# An antibody Fv against a bacterial MerR family regulator

The starting design was an antibody Fv that rested its heavy-chain loops on a mostly helical face of a bacterial MerR family transcriptional regulator. All structures and binding effects described here were computed, and none was measured at the bench.

Target sequence: MSKVITAKEIASRFNLSYQVINRYTNAGLLQVVSKKGNIRMYDQLITEKRLKQILELINEGYPFVLIRKKIIGI

Starting design: VH: QVQLVQSGGEVKKPGASVKVSCKASGYTLSSSPISWVRQAPGQGLEWMGWIIPFFDDIKYAQKVQGRVSMTIDTHTSTANMELRSLRSDDTAVYYCAKLRLTLSGGVLVGEIYVWGQGTTVTVSS VL: DVVMTQSPLSLPVTLGQPASISCRSSQSLLQSDGNNLLSWFQQRPGQSPRRLIYKASNRASGVPDRFSGSGSGTDFTLKISRVEAEDVGVYYCMQNFEFPYTFGGGTKVEIK

Predicted complex (target, then binder):
């Protein structure tokens, strides 16, 4: 059963800054699945899979714009 | 294969600053993470930090914290490391190194896999 | 910080004979996914380091199969099955388990 976690929990678990989590959510790279008040909630497995896809593209040398395009579509 | 080409060696006085540049030959560094490592004469390797431009993540080793700045200019595909307030014990060969990023147990991990040729920085009066 | 201890510091070897280099960490490098976050690098005289092994046992592209890595947890070994003249240099282990990433002190391999 996939856990629902906060942006703060994502930042801590993956050793990323909270600002990066927010920026990537706003860019459509990470998806909010629900809200608890003003707190954005994410699916842990979906988010981990998405981060792995992003890392593969970074390692291949793709720039940010192209990574976003490949993940989201136009 | 990717090659990292660094700027030439420099001689500096104590208290000065040095900027070492690193550029990928025939490849773009725009989203690529870079680590910096130094080696004092006759000594081993010392990790200085990394920069991951895609995540806006910069980490410095505690020993150089406050004196070092690492940047990547995505337009020129050039990584730069600036070390300020130089001391004689900063005399070393400075390497840039390309990182490969993975998740291991859900934790972001960097693996050094390509090294620049090194830049000798000598700090003497 | 994770302390990485290499032995021996100097390793004179006869051409064609095996060589073995030890690296010990002050804490386990075994991640929850079963990977040991330990790399080996070779630095030939006058050259920059070159990656030989990553994740303790995986040989990097272009590295001869006479090089192998083994170990888990806190104890790791780099082996050269038959030493060649081009293998002269200093060998370093490095942990990438936690910041700051740290290197062993090095093992100098030389032909006797």
């Amino acid at each position: 059963m996939s856990k629902v976690i906060t942006a703060k929990e994502i930042a801590s678990r993956f050793n990323l800054s909270y600002q990066v989590i927010n920026r990537y959510t706003n860019a459509g790279l990470l998806q909010v699945v629900s809200k608890k008040g003003n707190i954005r909630m994410y699916d842990q497995l979906i988010t981990e899979k998405r981060l792995k896809q992003i890392l593969e593209l970074i390692n291949e040398g793709y720039p940010f714009v192209l990574i976003r395009k490949k993940i989201i579509g136009i | 294969q990717v090659q990292l080409v660094q700027s030439g060696g420099e001689v500096k006085k104590p208290g000065a600053s040095v900027k070492v540049s690193c550029k990928a030959s025939g490849y773009t560094l725009s989203s690529s993470p870079i680590s910096w490592v130094r080696q004092a004469p006759g000594q081993g390797l010392e990790w200085m930090g990394w920069i991951i431009p895609f995540f806006d993540d910069i980490k410095y080793a505690q020993k150089v914290q406050g004196r070092v700045s690492m940047t990547i200019d995505t337009h020129t595909s050039t990584a730069n490391m600036e070390l300020r307030s130089l001391r004689s014990d900063d005399t070393a060969v400075y390497y840039c190194a390309k990182l490969r990023l993975t998740l291991s147990g859900g934790v972001l991990v960097g693996e050094i896999y390509v090294w620049g040729q090194g830049t000798t920085v000598t700090v003497s009066s | 910080d994770v302390v990485m201890t290499q032995s021996p510091l100097s390793l004179p070897v006869t051409l064609g004979q095996p060589a073995s280099i030890s690296c010990r960490s002050s804490q386990s490098l075994l991640q929850s996914d079963g990977n040991n976050l330990l790399s080996w690098f070779q630095q030939r005289p006058g050259q920059s380091p070159r990656r030989l092994i990553y994740k303790a046992s995986n040989r990097a592209s272009g590295v001869p199969d006479r090089f192998s890595g083994s170990g888990s947890g806190t104890d790791f070994t780099l082996k050269i099955s038959r030493v060649e003249a081009e293998d002269v240099g200093v060998y370093y282990c490095m942990q990438n388990f936690e910041f700051p990433y740290t290197f062993g002190g090095g093992t100098k391999v030389e032909i006797k």

HC and LC mark the binder's heavy and light chains, each numbered sequentially. In CDR-H2, HC F54 and F55 lay in a hydrophobic patch around target Y24 and I58, while HC D56 formed a salt bridge with target R23. In CDR-H3, HC L101, L103 and L108 gathered around target L55. CDR-H1 hydrogen-bonded to the target backbone at G61 and Y62.

## CDR-H1 and the contact with target R23

Round 1 tried HC S30I+P33F+D56Y, and predicted binding was far weaker. HC S30 and P33 had only grazed target P63 and I58, respectively, and tyrosine could not supply the charge that HC D56 offered target R23. The variant had no reliable placement, so the loss could not be traced to one replacement.

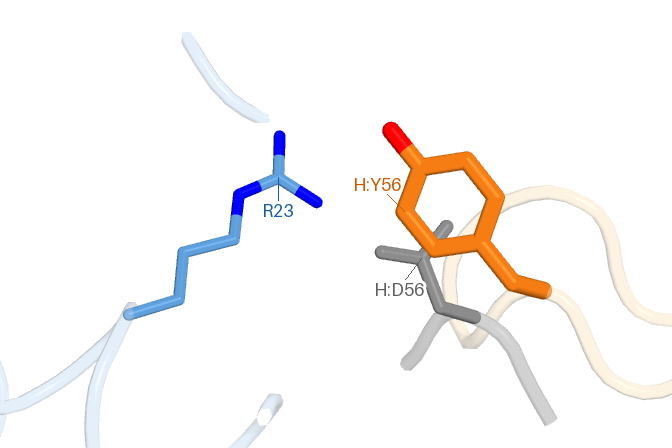
HC D56Y beside target R23, with the old side chain gray, the new one orange and the target blue. Only one of the repeated predictions is pictured each time, with dashes for its possible hydrogen bonds; only those that persist from model to model count as bonds in the text.

In round 2, HC S31T+D56T scored about level with the start, which remained the baseline. HC T31 kept the hydrogen bond to the target Y62 backbone and added contact with target P63 and F64. HC T56 held target R23 through a hydrogen bond instead of a salt bridge. A gain may have offset a loss, or neither change may have mattered much.

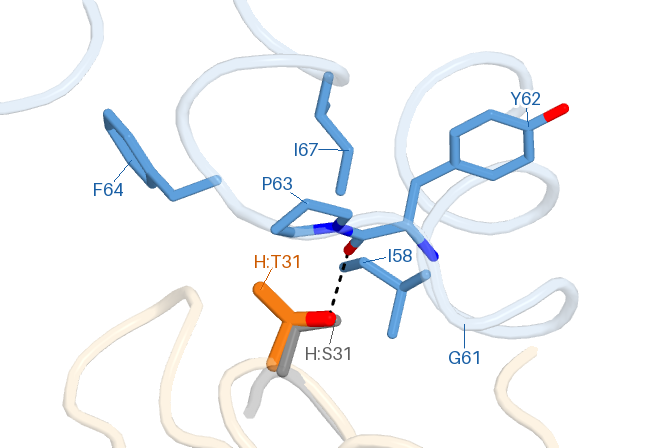
HC S31T near target Y62, P63 and F64.

## The CDR-H3 tip and the edge at target N15

Round 3 introduced HC G105T+G106L, a better predicted binder that became the baseline. The glycines had made little contact. Now the HC T105 backbone hydrogen-bonded to target R13 and E48, while HC L106 lay against target R13, Q44 and E48 and made a main-chain hydrogen bond with target F14. HC F55 and L108 also reached target F14, and HC D57 met target L16. Long polar side chains have hydrocarbon stems that leucine can cover, and replacing glycines may also have steadied the loop.

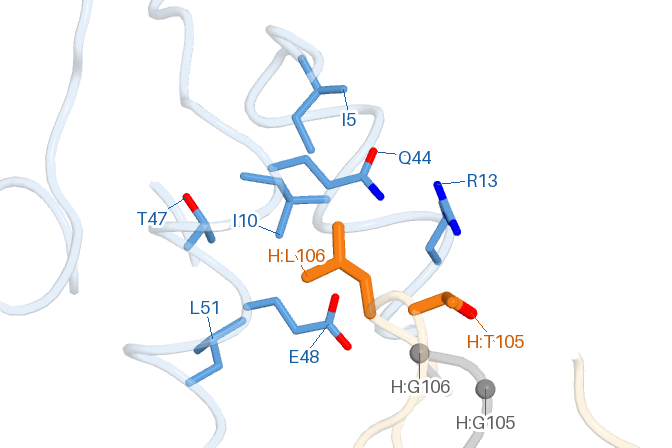
HC G105T+G106L near target R13, Q44 and E48.

HC S30Y+K59F, in round 4, was inferior by the score. HC Y30 made fuller contact with target P63 than serine had. However, HC K59 had leaned on target N15 and hydrogen-bonded to its backbone, whereas phenylalanine, with no side-chain donor, only brushed that residue.

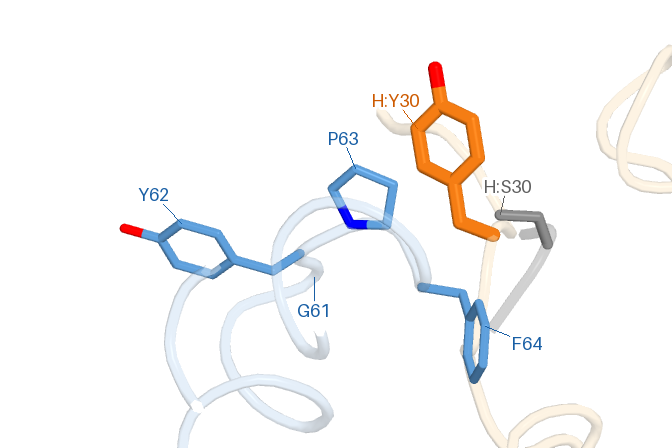
HC S30Y beside target G61, Y62, P63 and F64.

Round 5 combined HC K59Y+R100D+L106Y and was predicted to be very damaging. It altered the lysine at target N15, reversed the charge beside target N59 and put a large ring where leucine had fitted against target R13, Q44 and E48. No dependable pose emerged to separate these effects.

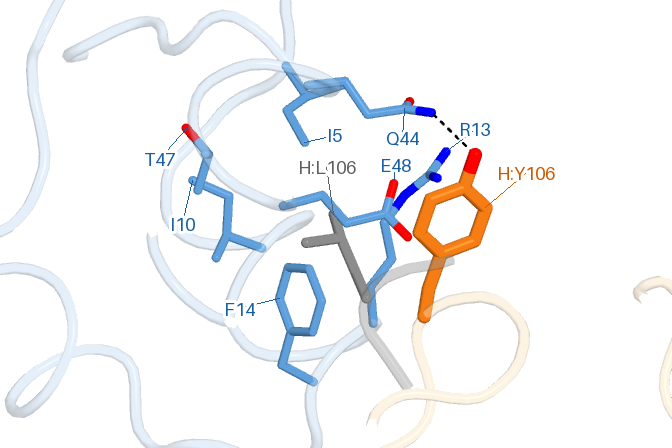
HC L106Y near target R13, F14, Q44 and E48.

With HC T105G+L106G+V107T in round 6, predicted binding was weaker. The restored glycines gave up the tip's hydrogen bonds and close packing, while HC T107, like valine, hardly met target R13. CDR-H2 also lost contacts with target F14, N15 and L16. This largely mirrored round 3, suggesting that the tip helped seat the neighbouring loop.

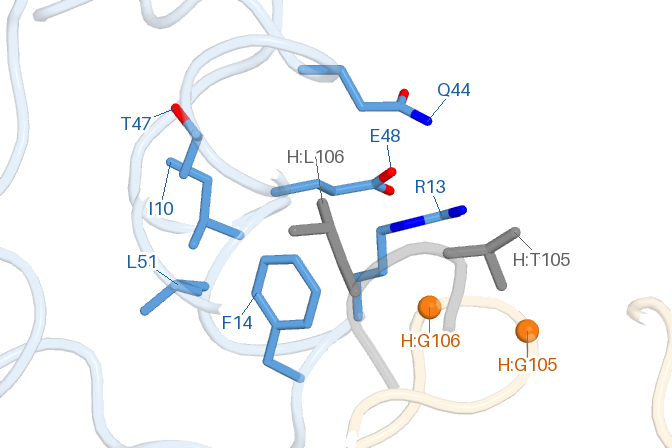
HC T105G+L106G near target R13, F14 and E48.

Round 7, HC K59Y+L106M, gave a much poorer predicted binder. HC M106 kept leucine's packing partners and reached target I5, but lacked the main-chain bond to target F14. The bond from HC T105 to target E48 also disappeared, and HC Y59 did not reproduce lysine's bond to target N15. Wider packing apparently did not make up for the missing hydrogen bonds.

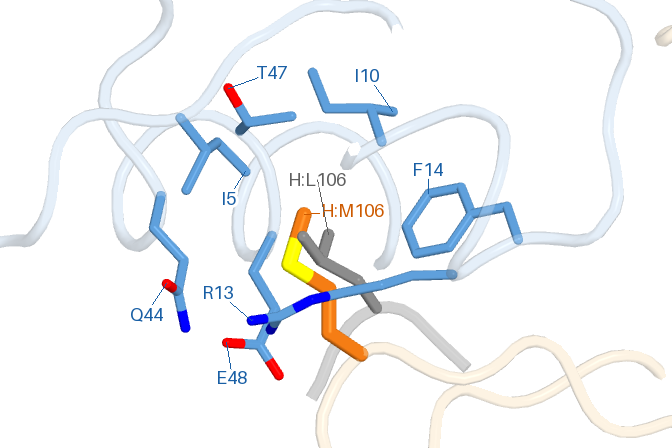
HC L106M among target I5, R13, Q44 and E48.

## The hydrophobic patch and its borders

In round 8, HC F54M+S104L+L108M was far inferior by the score. HC M54 still touched target I58 and F64 but lost the ring's packing with target Y24, I54 and I67. HC M108 kept target L55 and let go of target F14. HC L104 found no steady partner where serine had skimmed target E48. The flexible methionines may have filled this surface less well.

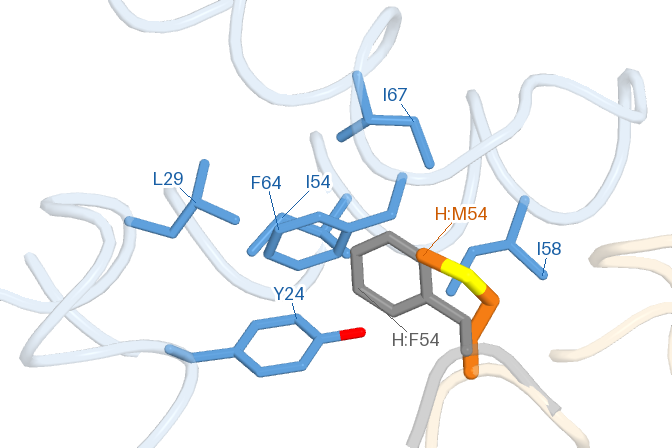
HC F54M among target Y24, I54, I58, F64 and I67.

Round 9 tested HC K59D+Y113H, and predicted binding was much weaker. HC position 113 made no lasting contact before or after. HC D59 lost target N15, and the HC T105 bonds to target R13 and E48 vanished too. Aspartate is short and cannot donate a side-chain hydrogen bond, making it the likelier cause, though it was not tested alone.

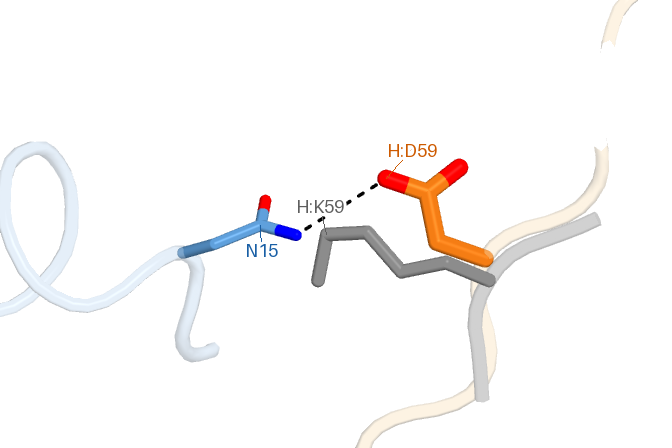
HC K59D beside target N15.

HC F54H+V107I, in round 10, was predicted to be advantageous and was carried forward. HC F54 had bonded to target Y24 through its backbone; histidine used its side chain and still rested against target I58 and F64. HC F55 gained target V20 and HC L108 gained target L16, although the HC D56 salt bridge was lost. HC I107 stayed at the fringe of target R13. The contacts suggest that a polar ring suited the site beside the tyrosine, but the gain belonged to the pair.

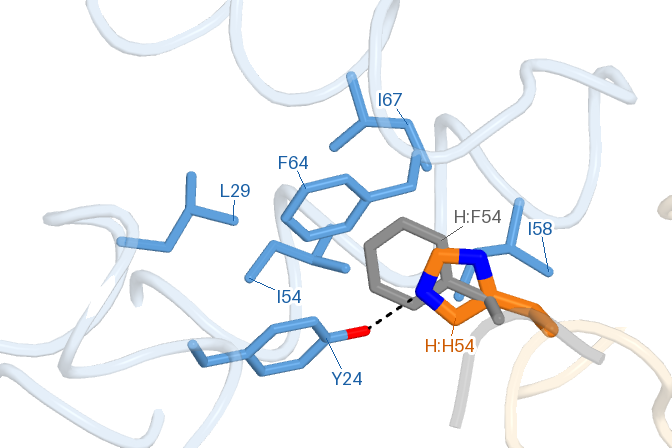
HC F54H among target Y24, I58 and F64.

Round 11 joined HC L103R+Y113Q with LC F99N and produced a far poorer predicted binder. HC L103 had nestled among target F14, E48, L51, K52 and L55. Arginine kept only target F14, adding a bond to its backbone. The other replacements removed faint contacts with target N59 and N15. The pose moved, and HC F55 lost target F14, Y24 and L55, plausibly because a charged group fitted badly into the leucine's largely nonpolar site.

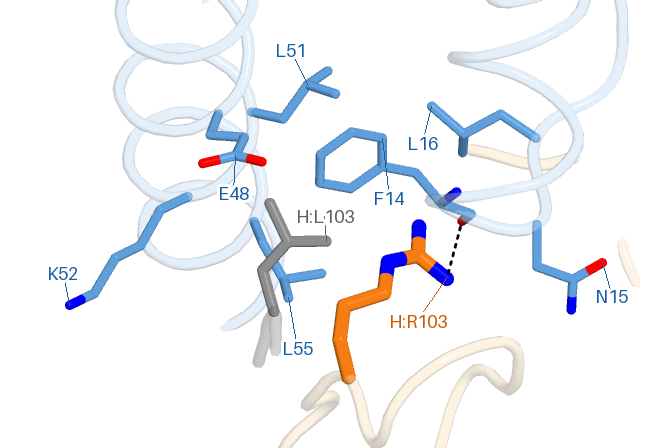
HC L103R among target F14, E48, L51, K52 and L55.

In round 12, HC P33G+I107K with LC A60D was superior by the score and became the baseline. Their own contacts did not explain this: HC G33 and LC D60 had no steady partners, and HC K107 merely grazed target R13, as isoleucine had. HC S31 did gain contact with target I58 and a bond to the target G61 backbone, so removing proline may have let CDR-H1 settle.

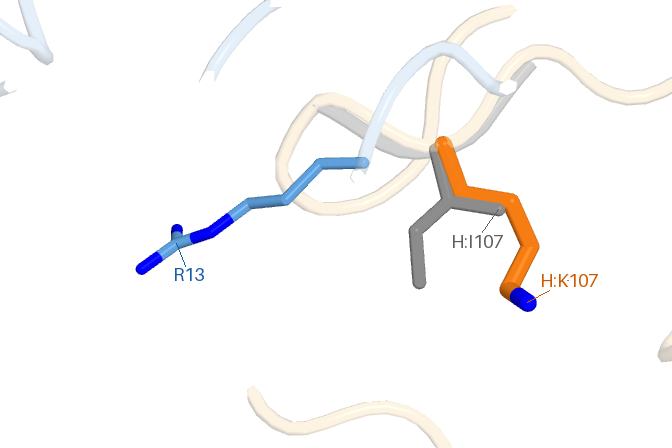
HC I107K beside target R13.

Round 13 made HC H54I+L101H, with much weaker predicted binding. HC I54 bonded to target R23 through its backbone but lost target Y24 and F64. HC H101 retained the backbone bond to target N59 while surrendering leucine's contact with target L55. Each replacement removed a side-chain interaction, so either could have contributed.

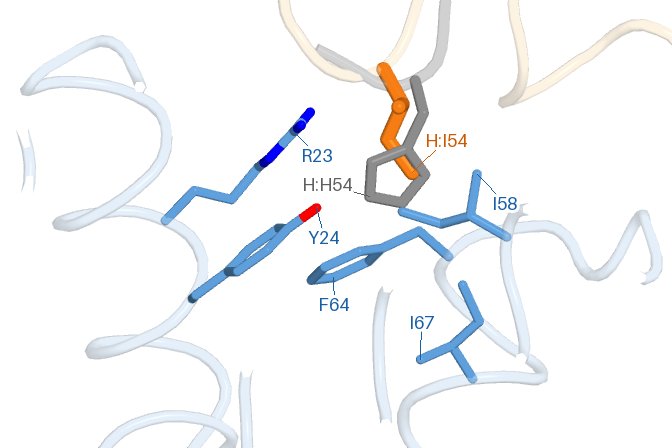
HC H54I near target R23, Y24, I58 and F64.

## Around target L16, L55 and N59

HC F55V+R100S+L106Y, in round 14, was predicted to be severely damaging. HC F55 had spanned target F14, L16, V20, Y24, L55 and I58, probably too broad a surface for valine. The residues facing target N59 and Q44 changed as well, and without a trustworthy pose the cause stayed uncertain.

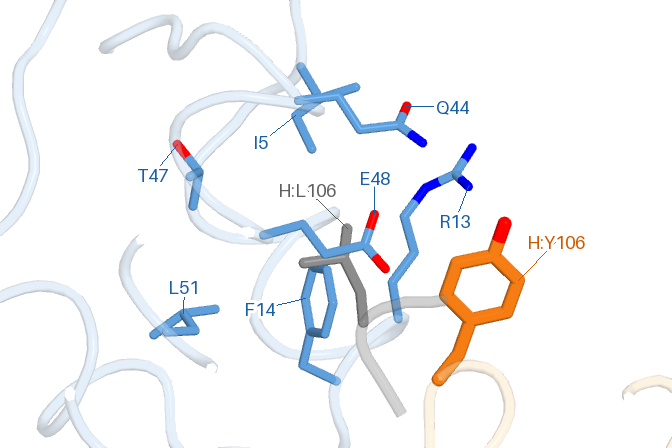
HC L106Y near target I5, R13, Q44 and E48.

Round 15, HC F55A+R100Q, was far inferior by the score and likewise could not be placed reliably. Alanine would presumably leave the phenylalanine's hydrophobic site mostly empty, although replacing the arginine that lay along target N59 may also have mattered.

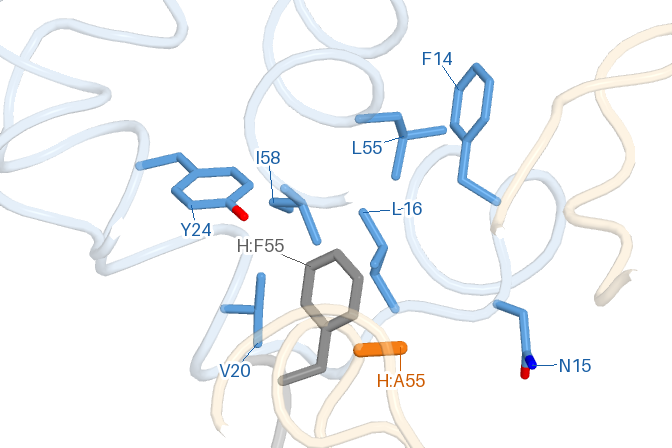
HC F55A among target F14, L16, V20, Y24, L55 and I58.

For HC L101P+L108F in round 16, predicted binding was far weaker. Both leucines had touched target L55, and HC L108 also met target F14 and L16. Proline might have disturbed the backbone that bonded to target N59, and phenylalanine might have crowded its site, but no credible pose was available to check either idea.

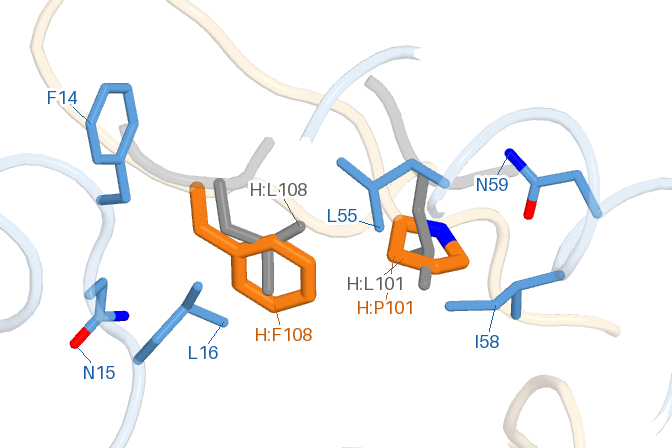
HC L101P+L108F near target F14, L16, L55 and N59.

Round 17 tried HC R100K+L101I+L108G, a much poorer predicted binder. HC K100 scarcely reached target N59, and HC I101 kept its backbone bond there but lost target L55. HC G108 gave up leucine's packing with target F14, L16 and L55. The binder shifted, consistent with a loosened hydrophobic cluster.

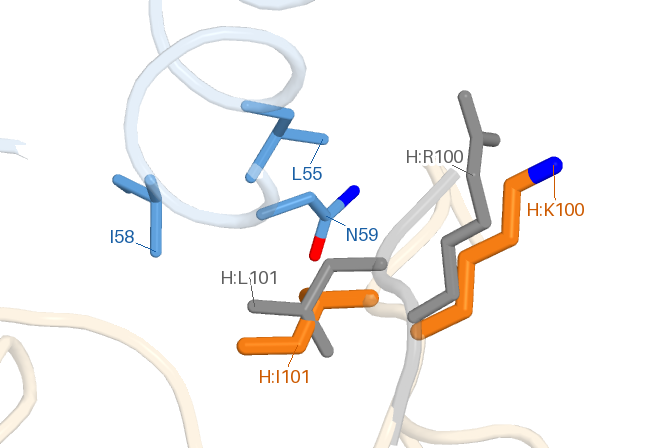
HC R100K+L101I beside target L55, I58 and N59.

## The whole interface

The best design came from round 12 and was a far better predicted binder than the start, with a confidently modelled interface. It carried HC P33G+F54H+G105T+G106L+V107K and LC A60D.

Final design: VH: QVQLVQSGGEVKKPGASVKVSCKASGYTLSSSGISWVRQAPGQGLEWMGWIIPHFDDIKYAQKVQGRVSMTIDTHTSTANMELRSLRSDDTAVYYCAKLRLTLSTLKLVGEIYVWGQGTTVTVSS VL: DVVMTQSPLSLPVTLGQPASISCRSSQSLLQSDGNNLLSWFQQRPGQSPRRLIYKASNRDSGVPDRFSGSGSGTDFTLKISRVEAEDVGVYYCMQNFEFPYTFGGGTKVEIK

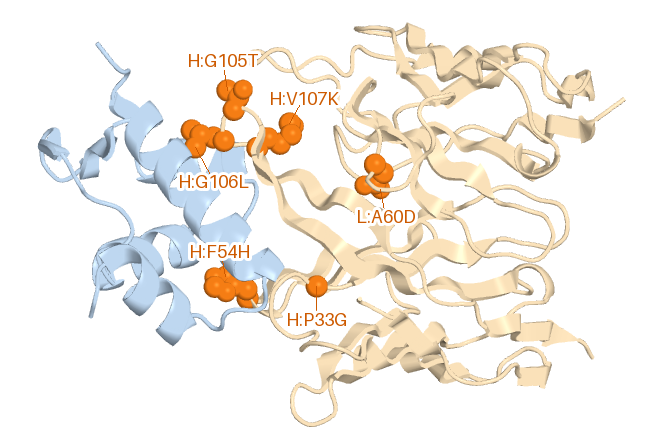
The final complex, with the target pale blue, the binder pale orange and side chains that differ from the start as orange spheres.

The predictions favor a hydrophobic core, with phenylalanine at HC 55 and leucines at HC 101, 103 and 108 together covering target F14, L16 and L55. Around it they favor histidine at HC 54 to bond with target Y24, lysine at HC 59 to reach the target N15 backbone, and arginine at HC 100 along target N59. At the CDR-H3 tip, they prefer threonine and leucine at HC 105 and 106 to glycines, giving backbone hydrogen bonds and packing near target R13 and E48.

Replacements always came in groups, so these individual preferences are inferences. The salt bridge to target R23 appeared dispensable. The predictions argue against shrinking HC F55, putting charge at HC 103, reshaping the core leucines, or trading HC K59 for an aromatic or acidic residue.